# Fitting an antibody Fv to a mixed aromatic and charged surface on Rmi1

This site on RecQ-mediated genome instability protein 1 (Rmi1) from Schizosaccharomyces pombe presents aromatic rings, lysines and acidic side chains across its helices and loops. An antibody Fv must cover the nonpolar surfaces while accommodating charges of both signs, which are costly to remove from water without a partner.

Target sequence: MNQTTTLSTELTELGVRVQNRWLQSLLDYLAKKHSTGANTTPQLVMQYLVASDIRESTTSEGAAPYIVSEQHNVRIENTMLLQIVRVREIGISIVNQLEYLNDLEELKKLKGQKVIRLVHDESGDEEQNDDDGLTEAQDAVQKGSELKKMCRLILEDSNGQRFWGLERKPIKGIQLSTKLGTKLLVKNVLVRRGVLMLDPNNTTILGGSIEEWDKDYFPKRLIEELKGELSKTKA

Starting Fv: VH: QITLKESGPTLVKPTQTLTLTCTFSGFSLSTKAVGVSWIRQPPGKALEWLASIYFDDDTTNNPSLKSRLTVTKDTSKNQVVLTMTNMDPVDTATYYCAREYYGTYGFYAFDIWGQGTLVTVSS VL: DIQMTQSPSSLSTSVGDRVTITCRASQDIRNYLAWYQQKPGKAPKLLIYAASRLQSGVASRFSGSGSGTDFTFTISSLQPEDVATYFCQQYKSWPYTFGQGTKLEIK

This is the structural model for those sequences.
């Protein structure tokens, strides 16, 4: 029995085509670990794969080709394995997004210090001078929720080709805090003007990240990127 | 922003049990394909790998020290604990914890190390 | 156990010089070899893994080559901050084992 061939077949049935050299390297590593009586399963391989860069771990060899650029109203029936390069919220102004992210940073700085109460008299009756003018950013921070309306993604396949993805309906797990390098399976996606039209029915989040991309990204480097993008729109 | 830090006693008497704690941040042993290892370095000598524990609870000990070593983890506290029994003056060394990372380009060996803690075994 | 033999044990050279350190494994370890830098009183720092891949954030003057049993670590142009002890390590099989180190000094 060829373990590599069996695993590759099982992973391909899940929509993931692994490079043989990557899989063999993983199996060499796993053979060193203390694991009595256990065989390597596709599920275990997936735990390592979602932490990888799919340009190194996966291949399009043997898969039906797909074309996205310049296509309009075309449905791609194939399963596409993609990794998230960037997430942008496009339904909320950059100014409001920056307010939200800066408030999150301020909250982190206050952790481990004294408890700061937002309600002065604990019952929260007439003591607040609220004009009920909370922005979407202030409301999200206060409720402890993600700031979200509609995300646009930069997605990347095993060949390093990048695509725009537009979130047409909210996909749970897609927000500004989504880790860079998160893996997606996208199937039966409608393409409009070269953009993948994503929704919960055609998108499965596998998880993971690329640590080299994601470390120290949210929220600090995201704030810097958004400031740069804001400057360009005003210039 | 990945850090590891060793803590525990710096002086241990012969025959006593050493307990060292590695506290880490910036990654988790519960959801990422990583491990944490203990490595020691006697003064002026080569590094010696002691034990490893992984995200899937798999563990392994250096065969030369196998009966003396226990490694456990508490993923909720981001901690790994090494217990080493029957300490002897030859066990005097700087003890490190380090991350064993399997990532973007495969296996990286020990990519991030703690600062180390010197443990002296003497009466 | 796989024995790792480093050469030389110490080296003294000038800023700007090319530095070469070798490491020999007692058995075939393919490319499962790492190189570490350790400065006095500090923990080791990973420079090279998989015999030749440069760790993120490490200067491009550091390089590694080799496969099987014979491996070479090179600093193309020595800088003052490179004063340290350098170790090879095999991670092909347990127990993981390290070379004795090469102490690098500037004249």
């Amino acid at each position: 029995m060829n373990q590599t061939t069996t695993l590759s077949t099982e992973l391909t049935e899940l929509g993931v085509r692994v490079q043989n050299r990557w899989l063999q390297s993983l199996l060499d590593y796993l053979a060193k670990k203390h694991s009595t009586g256990a065989n390597t399963t596709p599920q275990l391989v997936m735990q390592y794969l979602v932490a990888s860069d799919i340009r190194e771990s996966t291949t399009s060899e043997g898969a039906a080709p797909y074309i996205v650029s310049e296509q309009h109203n075309v449905r791609i029936e194939n399963t596409m394995l993609l990794q998230i390069v960037r997430v942008r919220e496009i339904g909320i102004s950059i100014v409001n997004q920056l307010e939200y992210l800066n408030d999150l940073e301020e909250l982190k700085k206050l952790k481990g210090q004294k408890v700061i109460r937002l309600v002065h008299d604990e019952s929260g009756d007439e003591e607040q001078n609220d004009d009920d003018g909370l922005t979407e950013a202030q409301d999200a921070v206060q409720k402890g929720s993600e700031l979200k309306k509609m995300c646009r993604l930069i997605l990347e396949d095993s060949n390093g080709q990048r695509f725009w993805g537009l979130e047409r309906k909210p996909i749970k797990g897609i927000q500004l805090s989504t880790k860079l390098g998160t893996k997606l399976l996208v199937k039966n996606v409608l393409v409009r003007r070269g953009v993948l039209m994503l929704d919960p029915n055609n998108t499965t989040i596998l998880g993971g990240s690329i640590e080299e991309w994601d470390k120290d990204y949210f929220p600090k480097r995201l704030i810097e990127e958004l400031k740069g993008e804001l400057s360009k729109t005003k210039a | 922003q990945i850090t590891l830090k060793e803590s525990g006693p710096t002086l241990v008497k012969p025959t006593q049990t050493l307990t060292l704690t590695c506290t880490f941040s910036g990654f988790s042993l519960s959801t990422k394909a990583v491990g944490v290892s203990w490595i020691r370095q006697p003064p002026g000598k080569a590094l010696e790998w002691l034990a490893s524990i992984y995200f899937d609870d798999d563990t392994t000990n250096n065969p030369s020290l196998k009966s003396r070593l226990t490694v456990t983890k508490d993923t909720s506290k981001n901690q790994v604990v090494l217990t080493m029994t029957n300490m002897d003056p030859v066990d005097t060394a700087t003890y490190y914890c380090a991350r064993e990372y399997y990532g973007t380009y495969g296996f990286y060996a020990f990519d991030i190390w703690g600062q180390g803690t010197l443990v002296t075994v003497s009466s | 156990d796989i024995q790792m033999t480093q050469s030389p044990s110490s080296l003294s050279t000038s800023v700007g010089d090319r530095v070469t350190i070798t490491c020999r494994a007692s058995q075939d370890i393919r490319n499962y070899l790492a190189w570490y830098q350790q400065k006095p009183g500090k923990a080791p720092k990973l420079l090279i893994y998989a015999a030749s891949r440069l760790q993120s954030g490490v200067a491009s003057r550091f390089s590694g080559s080799g496969s099987g049993t014979d491996f070479t670590f090179t600093i193309s142009s020595l800088q003052p901050e490179d004063v340290a002890t350098y170790f090879c390590q095999q991670y092909k099989s347990w127990p993981y084992t390290f070379g004795q180190g090469t102490k690098l000094e500037i004249k």

Numbering is sequential along each chain and follows no antibody scheme. Every structure and binding outcome here comes from computation, with no experimental measurement behind it. Each trial mutates the incumbent, the best design so far, and is compared with it.

## 1. Heavy-chain F55W

Heavy-chain F55, in CDR-H2, rests against target Y48 in the starting design. With F55W, predicted affinity rises sharply, and the variant becomes the incumbent.

The tryptophan lies against target K33, while heavy-chain K32 takes up contact with target Y48 and heavy-chain D58 gains a salt bridge to target K33. The larger ring probably suits the lysine's long hydrocarbon stem, although the neighboring adjustments may also contribute.

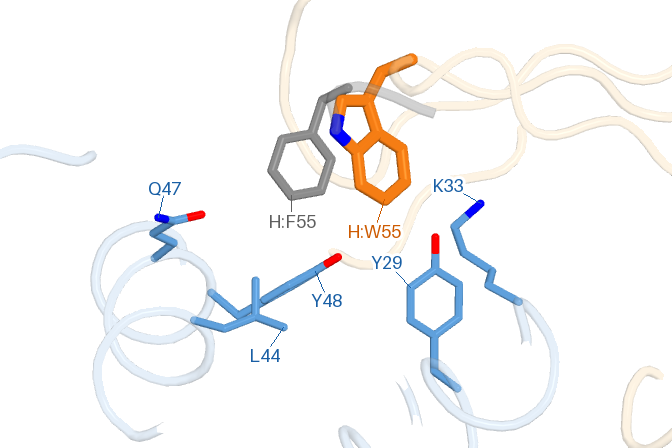
Heavy-chain F55W is shown with the old side chain in gray, the new one in orange, and target Y29, K33, L44, Q47 and Y48 in blue. Here and below, any dashes link polar atoms that lie close in one sampled model; the discussion ignores those that don't recur across predictions.

## 2. Heavy-chain W55D

The heavy-chain mutation W55D exchanges the ring lying against target K33 for a short carboxylate. The variant is a poorer predicted binder, so tryptophan stays.

The aspartate forms a salt bridge with target K33, but heavy-chain D56 loses its own bridge to that lysine, and heavy-chain A33 loses contact with target Y48. With acidic partners already nearby, the lysine seems to gain more from an aromatic cover than from another charge.

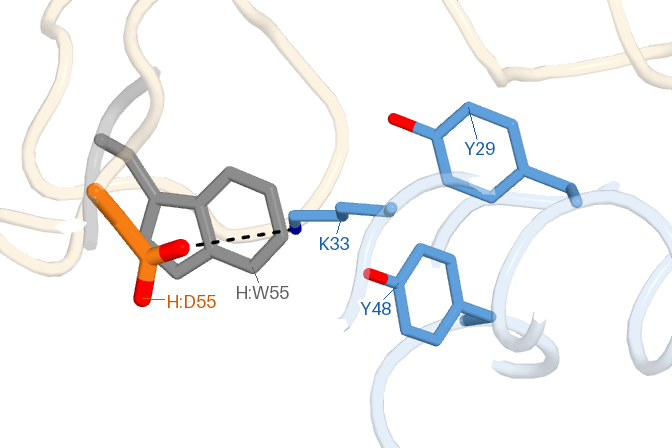
Heavy-chain W55D appears beside target Y29, K33 and Y48.

## 3. Heavy-chain K32W

In CDR-H1, heavy-chain K32 hydrogen-bonds to target Q47 and leans on both Q47 and Y48. K32W comes out slightly ahead in the prediction and is carried forward.

The indole spans target L44, Q47 and Y48, without the hydrogen bond. Broader nonpolar contact plausibly just outweighs the lost polar one.

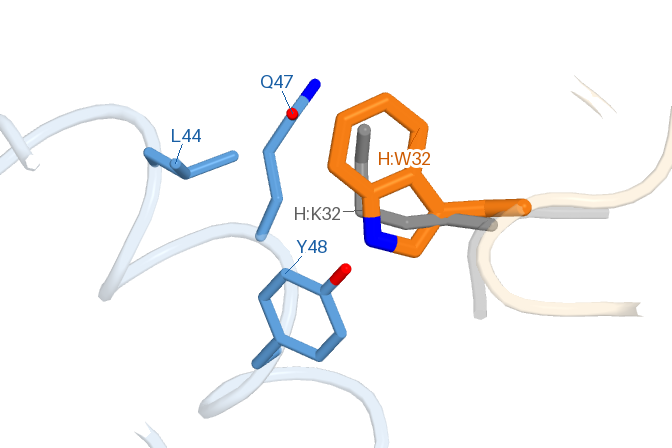
Heavy-chain K32W is drawn with target L44, Q47 and Y48.

## 4. Light-chain K92G

Light-chain K92, in CDR-L3, only grazes target K32, and K92G removes its side chain. Predicted affinity is essentially unchanged, and the incumbent stands.

Glycine is equally marginal to the interface. Nearby, light-chain Y91 loses a backbone hydrogen bond to target K32 as light-chain Y96 gains packing there. The deleted side chain appears to contribute little.

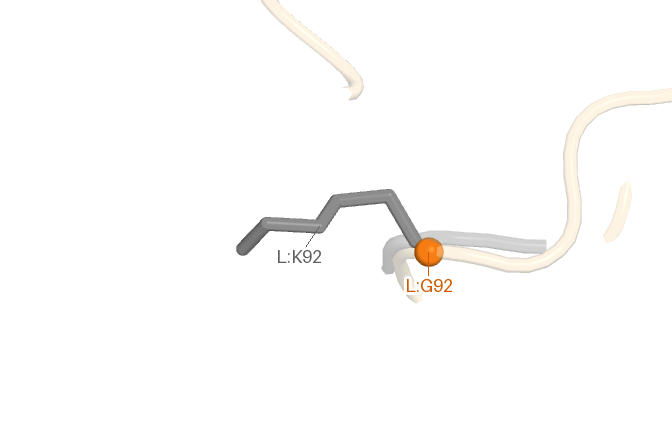
Light-chain K92G is shown with no target residue close enough to draw.

## 5. Light-chain K92D

K92D reverses the charge of the same light-chain lysine at the fringe of target K32. Predicted affinity falls, and the mutation is dropped.

The aspartate itself hardly reaches the target, yet heavy-chain W55 and D56 lose their contacts with target K33, and heavy-chain W32 leaves target Y48. The added negative charge may disturb how the Fv sits, but the local contacts do not explain the result.

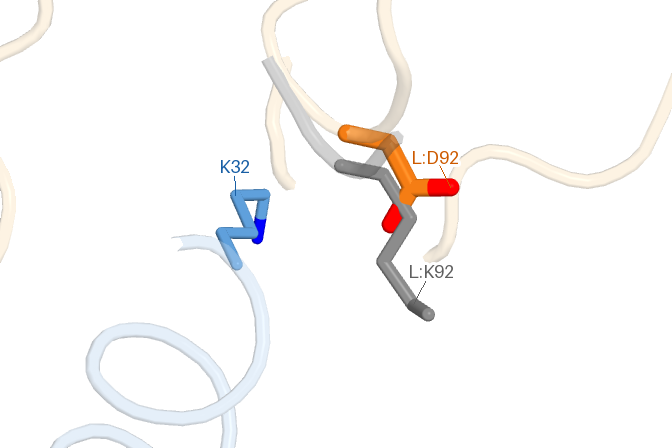
Light-chain K92D appears with target K32.

## 6. Light-chain K92L

Light-chain K92L puts a branched hydrocarbon in place of the lysine that brushes target K32. The variant comes out about level in the prediction and is not adopted.

Leucine also makes little contact, and light-chain Y96 trades its hydrogen bond to target K32 for packing. Together with the glycine result, this suggests that the position needs neither positive charge nor bulk.

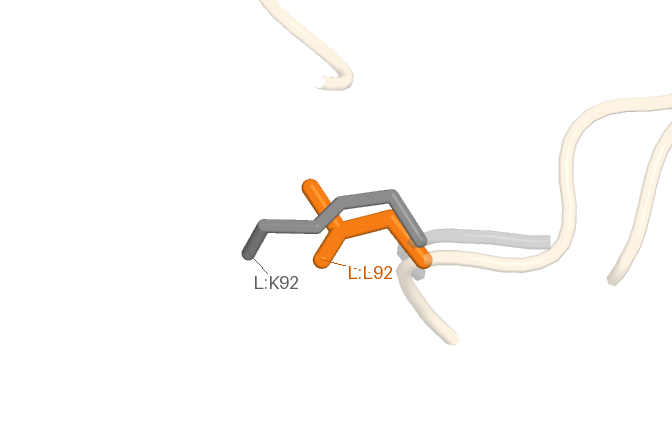
Light-chain K92L is shown with no target residue within drawing distance.

## 7. Heavy-chain Y101K

Heavy-chain Y101, in CDR-H3, sets its ring against target E211. Y101K gives a slightly better predicted binder, which becomes the incumbent.

The lysine forms a salt bridge with target E211, a natural pairing for this acidic patch. The gain may be small because ring packing is sacrificed and heavy-chain R99 already offers that glutamate a positive partner.

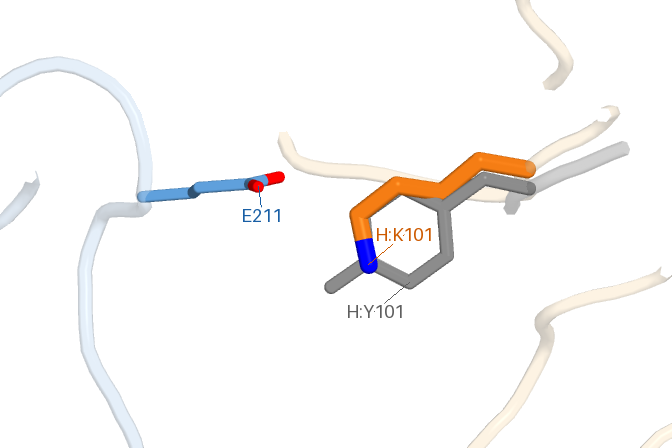
Heavy-chain Y101K is drawn next to target E211.

## 8. Heavy-chain T59L and T104M

This trial combines heavy-chain T59L in CDR-H2 with T104M in CDR-H3. The backbone of T59 hydrogen-bonds to target H34. Heavy-chain T104 nestles among target S52, D53 and I210, hydrogen-bonding to target E212 and, backbone to backbone, to D53. The pair comes out far behind in the prediction, and neither mutation is kept.

The leucine has no stable target contact, and the methionine retains only packing against target D53. A long side chain without a hydroxyl probably fits this polar niche poorly, but the effects of the two mutations cannot be separated.

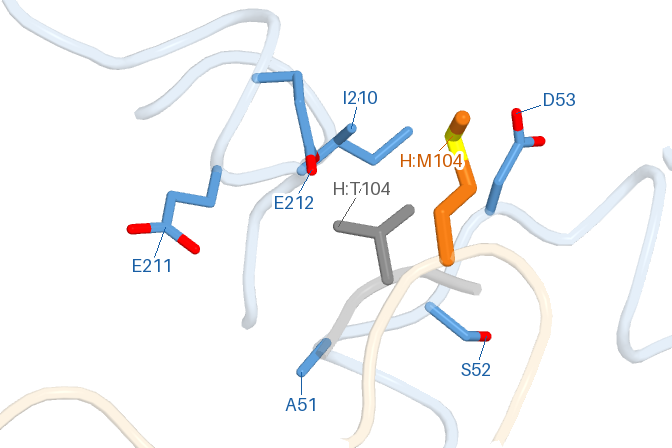
Heavy-chain T104M is shown among target A51, S52, D53, I210, E211 and E212.

## 9. Heavy-chain A33G

Heavy-chain A33, in CDR-H1, sits against target Y48, and A33G deletes its methyl group. Predicted affinity falls steeply, so alanine is retained.

Glycine loses that contact and merely skims target Y29. Heavy-chain W32 also leaves target L44, and heavy-chain D58 loses its hydrogen bonding to target H34. The methyl likely fills a small space and steadies a loop that glycine makes more flexible.

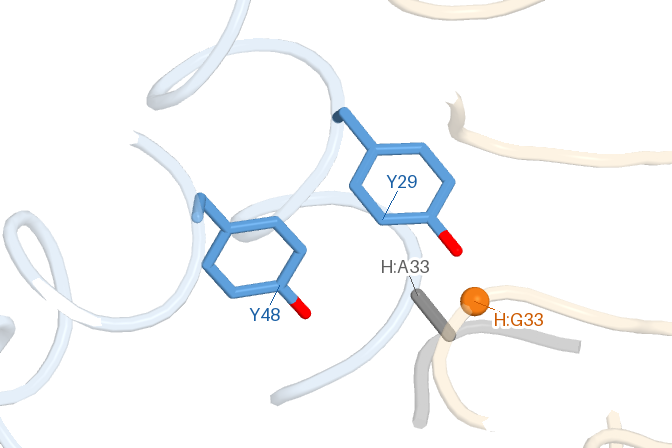
Heavy-chain A33G appears with target Y29 and Y48.

## 10. Heavy-chain A33D

Heavy-chain A33D adds a carboxylate to the same methyl beside target Y48. The result is a far poorer predicted binder, and the incumbent is unchanged.

The Fv shifts on the target, leaving the aspartate near the like charge of target E56. Heavy-chain W32 moves from target L44 and Q47 to target W22 and S25. Both mutations of this alanine are consistent with a snug site that favors a small nonpolar side chain.

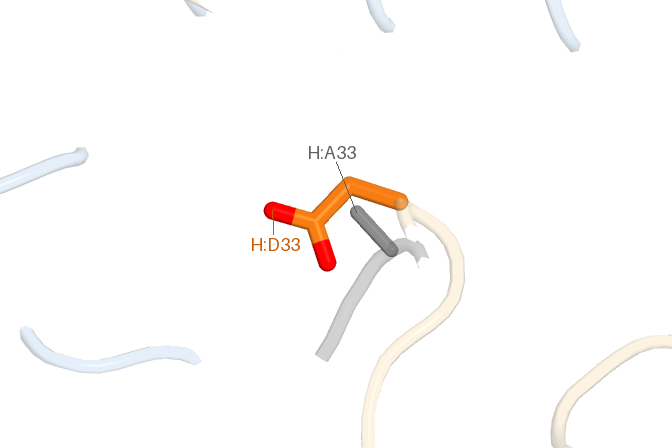
Heavy-chain A33D is shown with the old binder laid onto the new pose and no target residue near enough to draw.

## 11. Heavy-chain Y54V

Heavy-chain Y54, in CDR-H2, makes only glancing contact with target K33. Y54V comes out far behind in the prediction and is set aside.

Valine does pack against target K33, but heavy-chain W55 and D56 both lose their hold on that lysine. The tyrosine may support the loop that positions those neighbors, so sparse target contact does not make a residue dispensable.

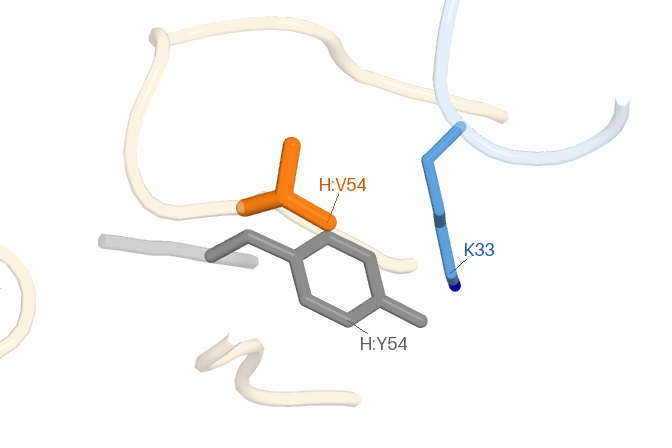
Heavy-chain Y54V is drawn beside target K33.

## 12. Heavy-chain T104S and F107W

Both mutations lie in CDR-H3. Heavy-chain T104S trims a methyl from the threonine lodged among target S52, D53, I210 and E212, while heavy-chain F107W enlarges the ring touching target Y29. Predicted affinity rises slightly, and both enter the incumbent.

Serine preserves the hydrogen bonds to target D53 and E212 and adds others to the backbones of target A51 and E211. Tryptophan extends across target D28, Y29 and K32. A better-placed hydroxyl, wider aromatic coverage or both could explain the gain, since neither mutation is tested alone.

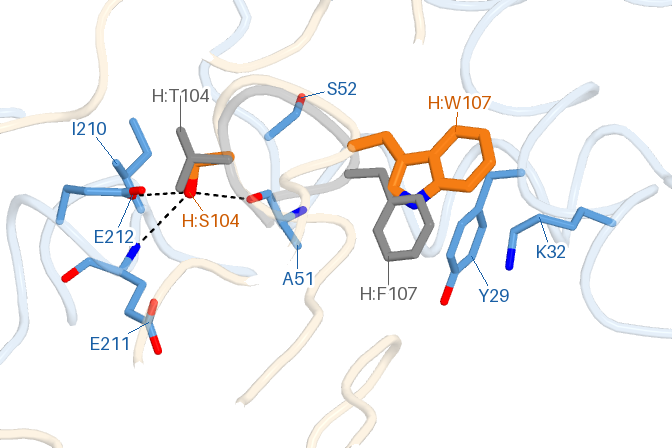
Heavy-chain T104S and F107W appear with target Y29, K32, A51, S52, I210, E211 and E212.

## 13. Heavy-chain Y102V

Heavy-chain Y102, in CDR-H3, contacts target W22, S25, L26, Y29 and Y48, with hydrogen bonds to S25 and the backbone of L26. With Y102V, predicted affinity falls sharply, and tyrosine stays.

Valine reaches only target Y29 and Y48, and the hydrogen bonds disappear. This largely nonpolar pocket appears to need the reach of the ring, probably together with its hydroxyl.

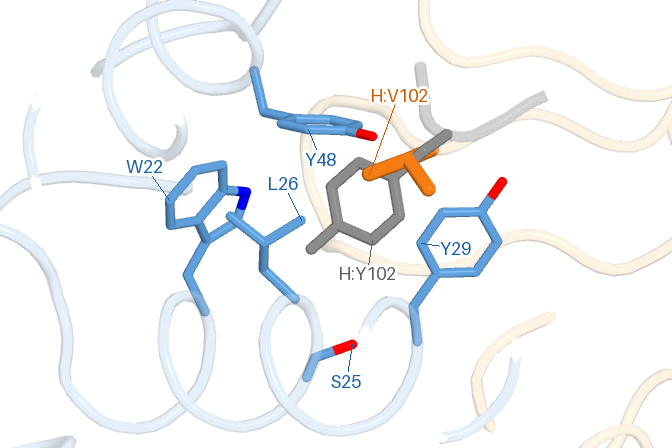
Heavy-chain Y102V is shown among target W22, S25, L26, Y29 and Y48.

## 14. Heavy-chain Y105P

Heavy-chain Y105, also in CDR-H3, lies across target D53, E56 and E212 and hydrogen-bonds to D53. Y105P yields a much poorer predicted binder and is not kept.

Proline retains contact with target E56 alone, and heavy-chain Y102 loses its hydrogen bond to target S25. Loss of the phenol and proline's restriction of the backbone may both contribute.

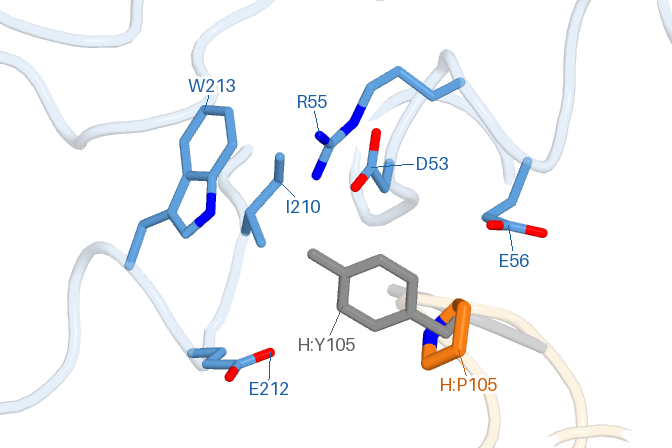
Heavy-chain Y105P is drawn with target D53, R55, E56, I210, E212 and W213.

## The final design

The best design is the incumbent from trial 12, carrying heavy-chain K32W, F55W, Y101K, T104S and F107W with an unchanged light chain. It comes out far ahead of the start in the prediction, and its interface is modelled with confidence.

Final Fv: VH: QITLKESGPTLVKPTQTLTLTCTFSGFSLSTWAVGVSWIRQPPGKALEWLASIYWDDDTTNNPSLKSRLTVTKDTSKNQVVLTMTNMDPVDTATYYCAREKYGSYGWYAFDIWGQGTLVTVSS VL: DIQMTQSPSSLSTSVGDRVTITCRASQDIRNYLAWYQQKPGKAPKLLIYAASRLQSGVASRFSGSGSGTDFTFTISSLQPEDVATYFCQQYKSWPYTFGQGTKLEIK

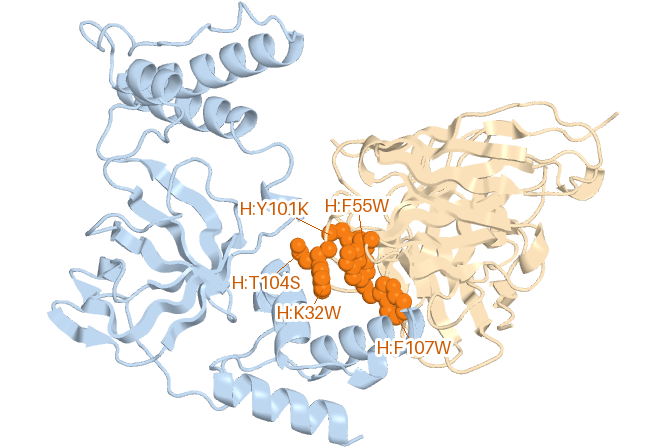
The final complex shows the target in pale blue, the binder in pale orange, and side chains that differ from the start as orange spheres.

## What this target wants from a binder

The predictions favor large aromatic side chains against the target's helices. Heavy-chain Y102 fills the pocket around target L26 and Y29, and heavy-chain W55 covers target K33. Heavy-chain W32 adds a smaller benefit across target L44, Q47 and Y48, while its neighbor A33 is best kept small and nonpolar. Heavy-chain Y54 appears to matter as a support.

The charged patches favor complementary partners. Heavy-chain D56 and D58 pair with target K33, and heavy-chain R99 with target E211, though none is mutated here. Heavy-chain K101 is slightly favored beside target E211, even though the final model shows packing there without its salt bridge. Near target D53 and E212, the predictions favor heavy-chain Y105 and a small hydroxyl residue at heavy-chain position 104, where serine is tested only alongside heavy-chain W107.

The predictions disfavor replacing heavy-chain Y54 or Y102 with valine, Y105 with proline, or A33 with glycine. They also disfavor aspartate at heavy-chain positions 33 and 55 and at the otherwise tolerant light-chain position 92. On this surface, a new contact has to be weighed against the neighboring contacts it displaces.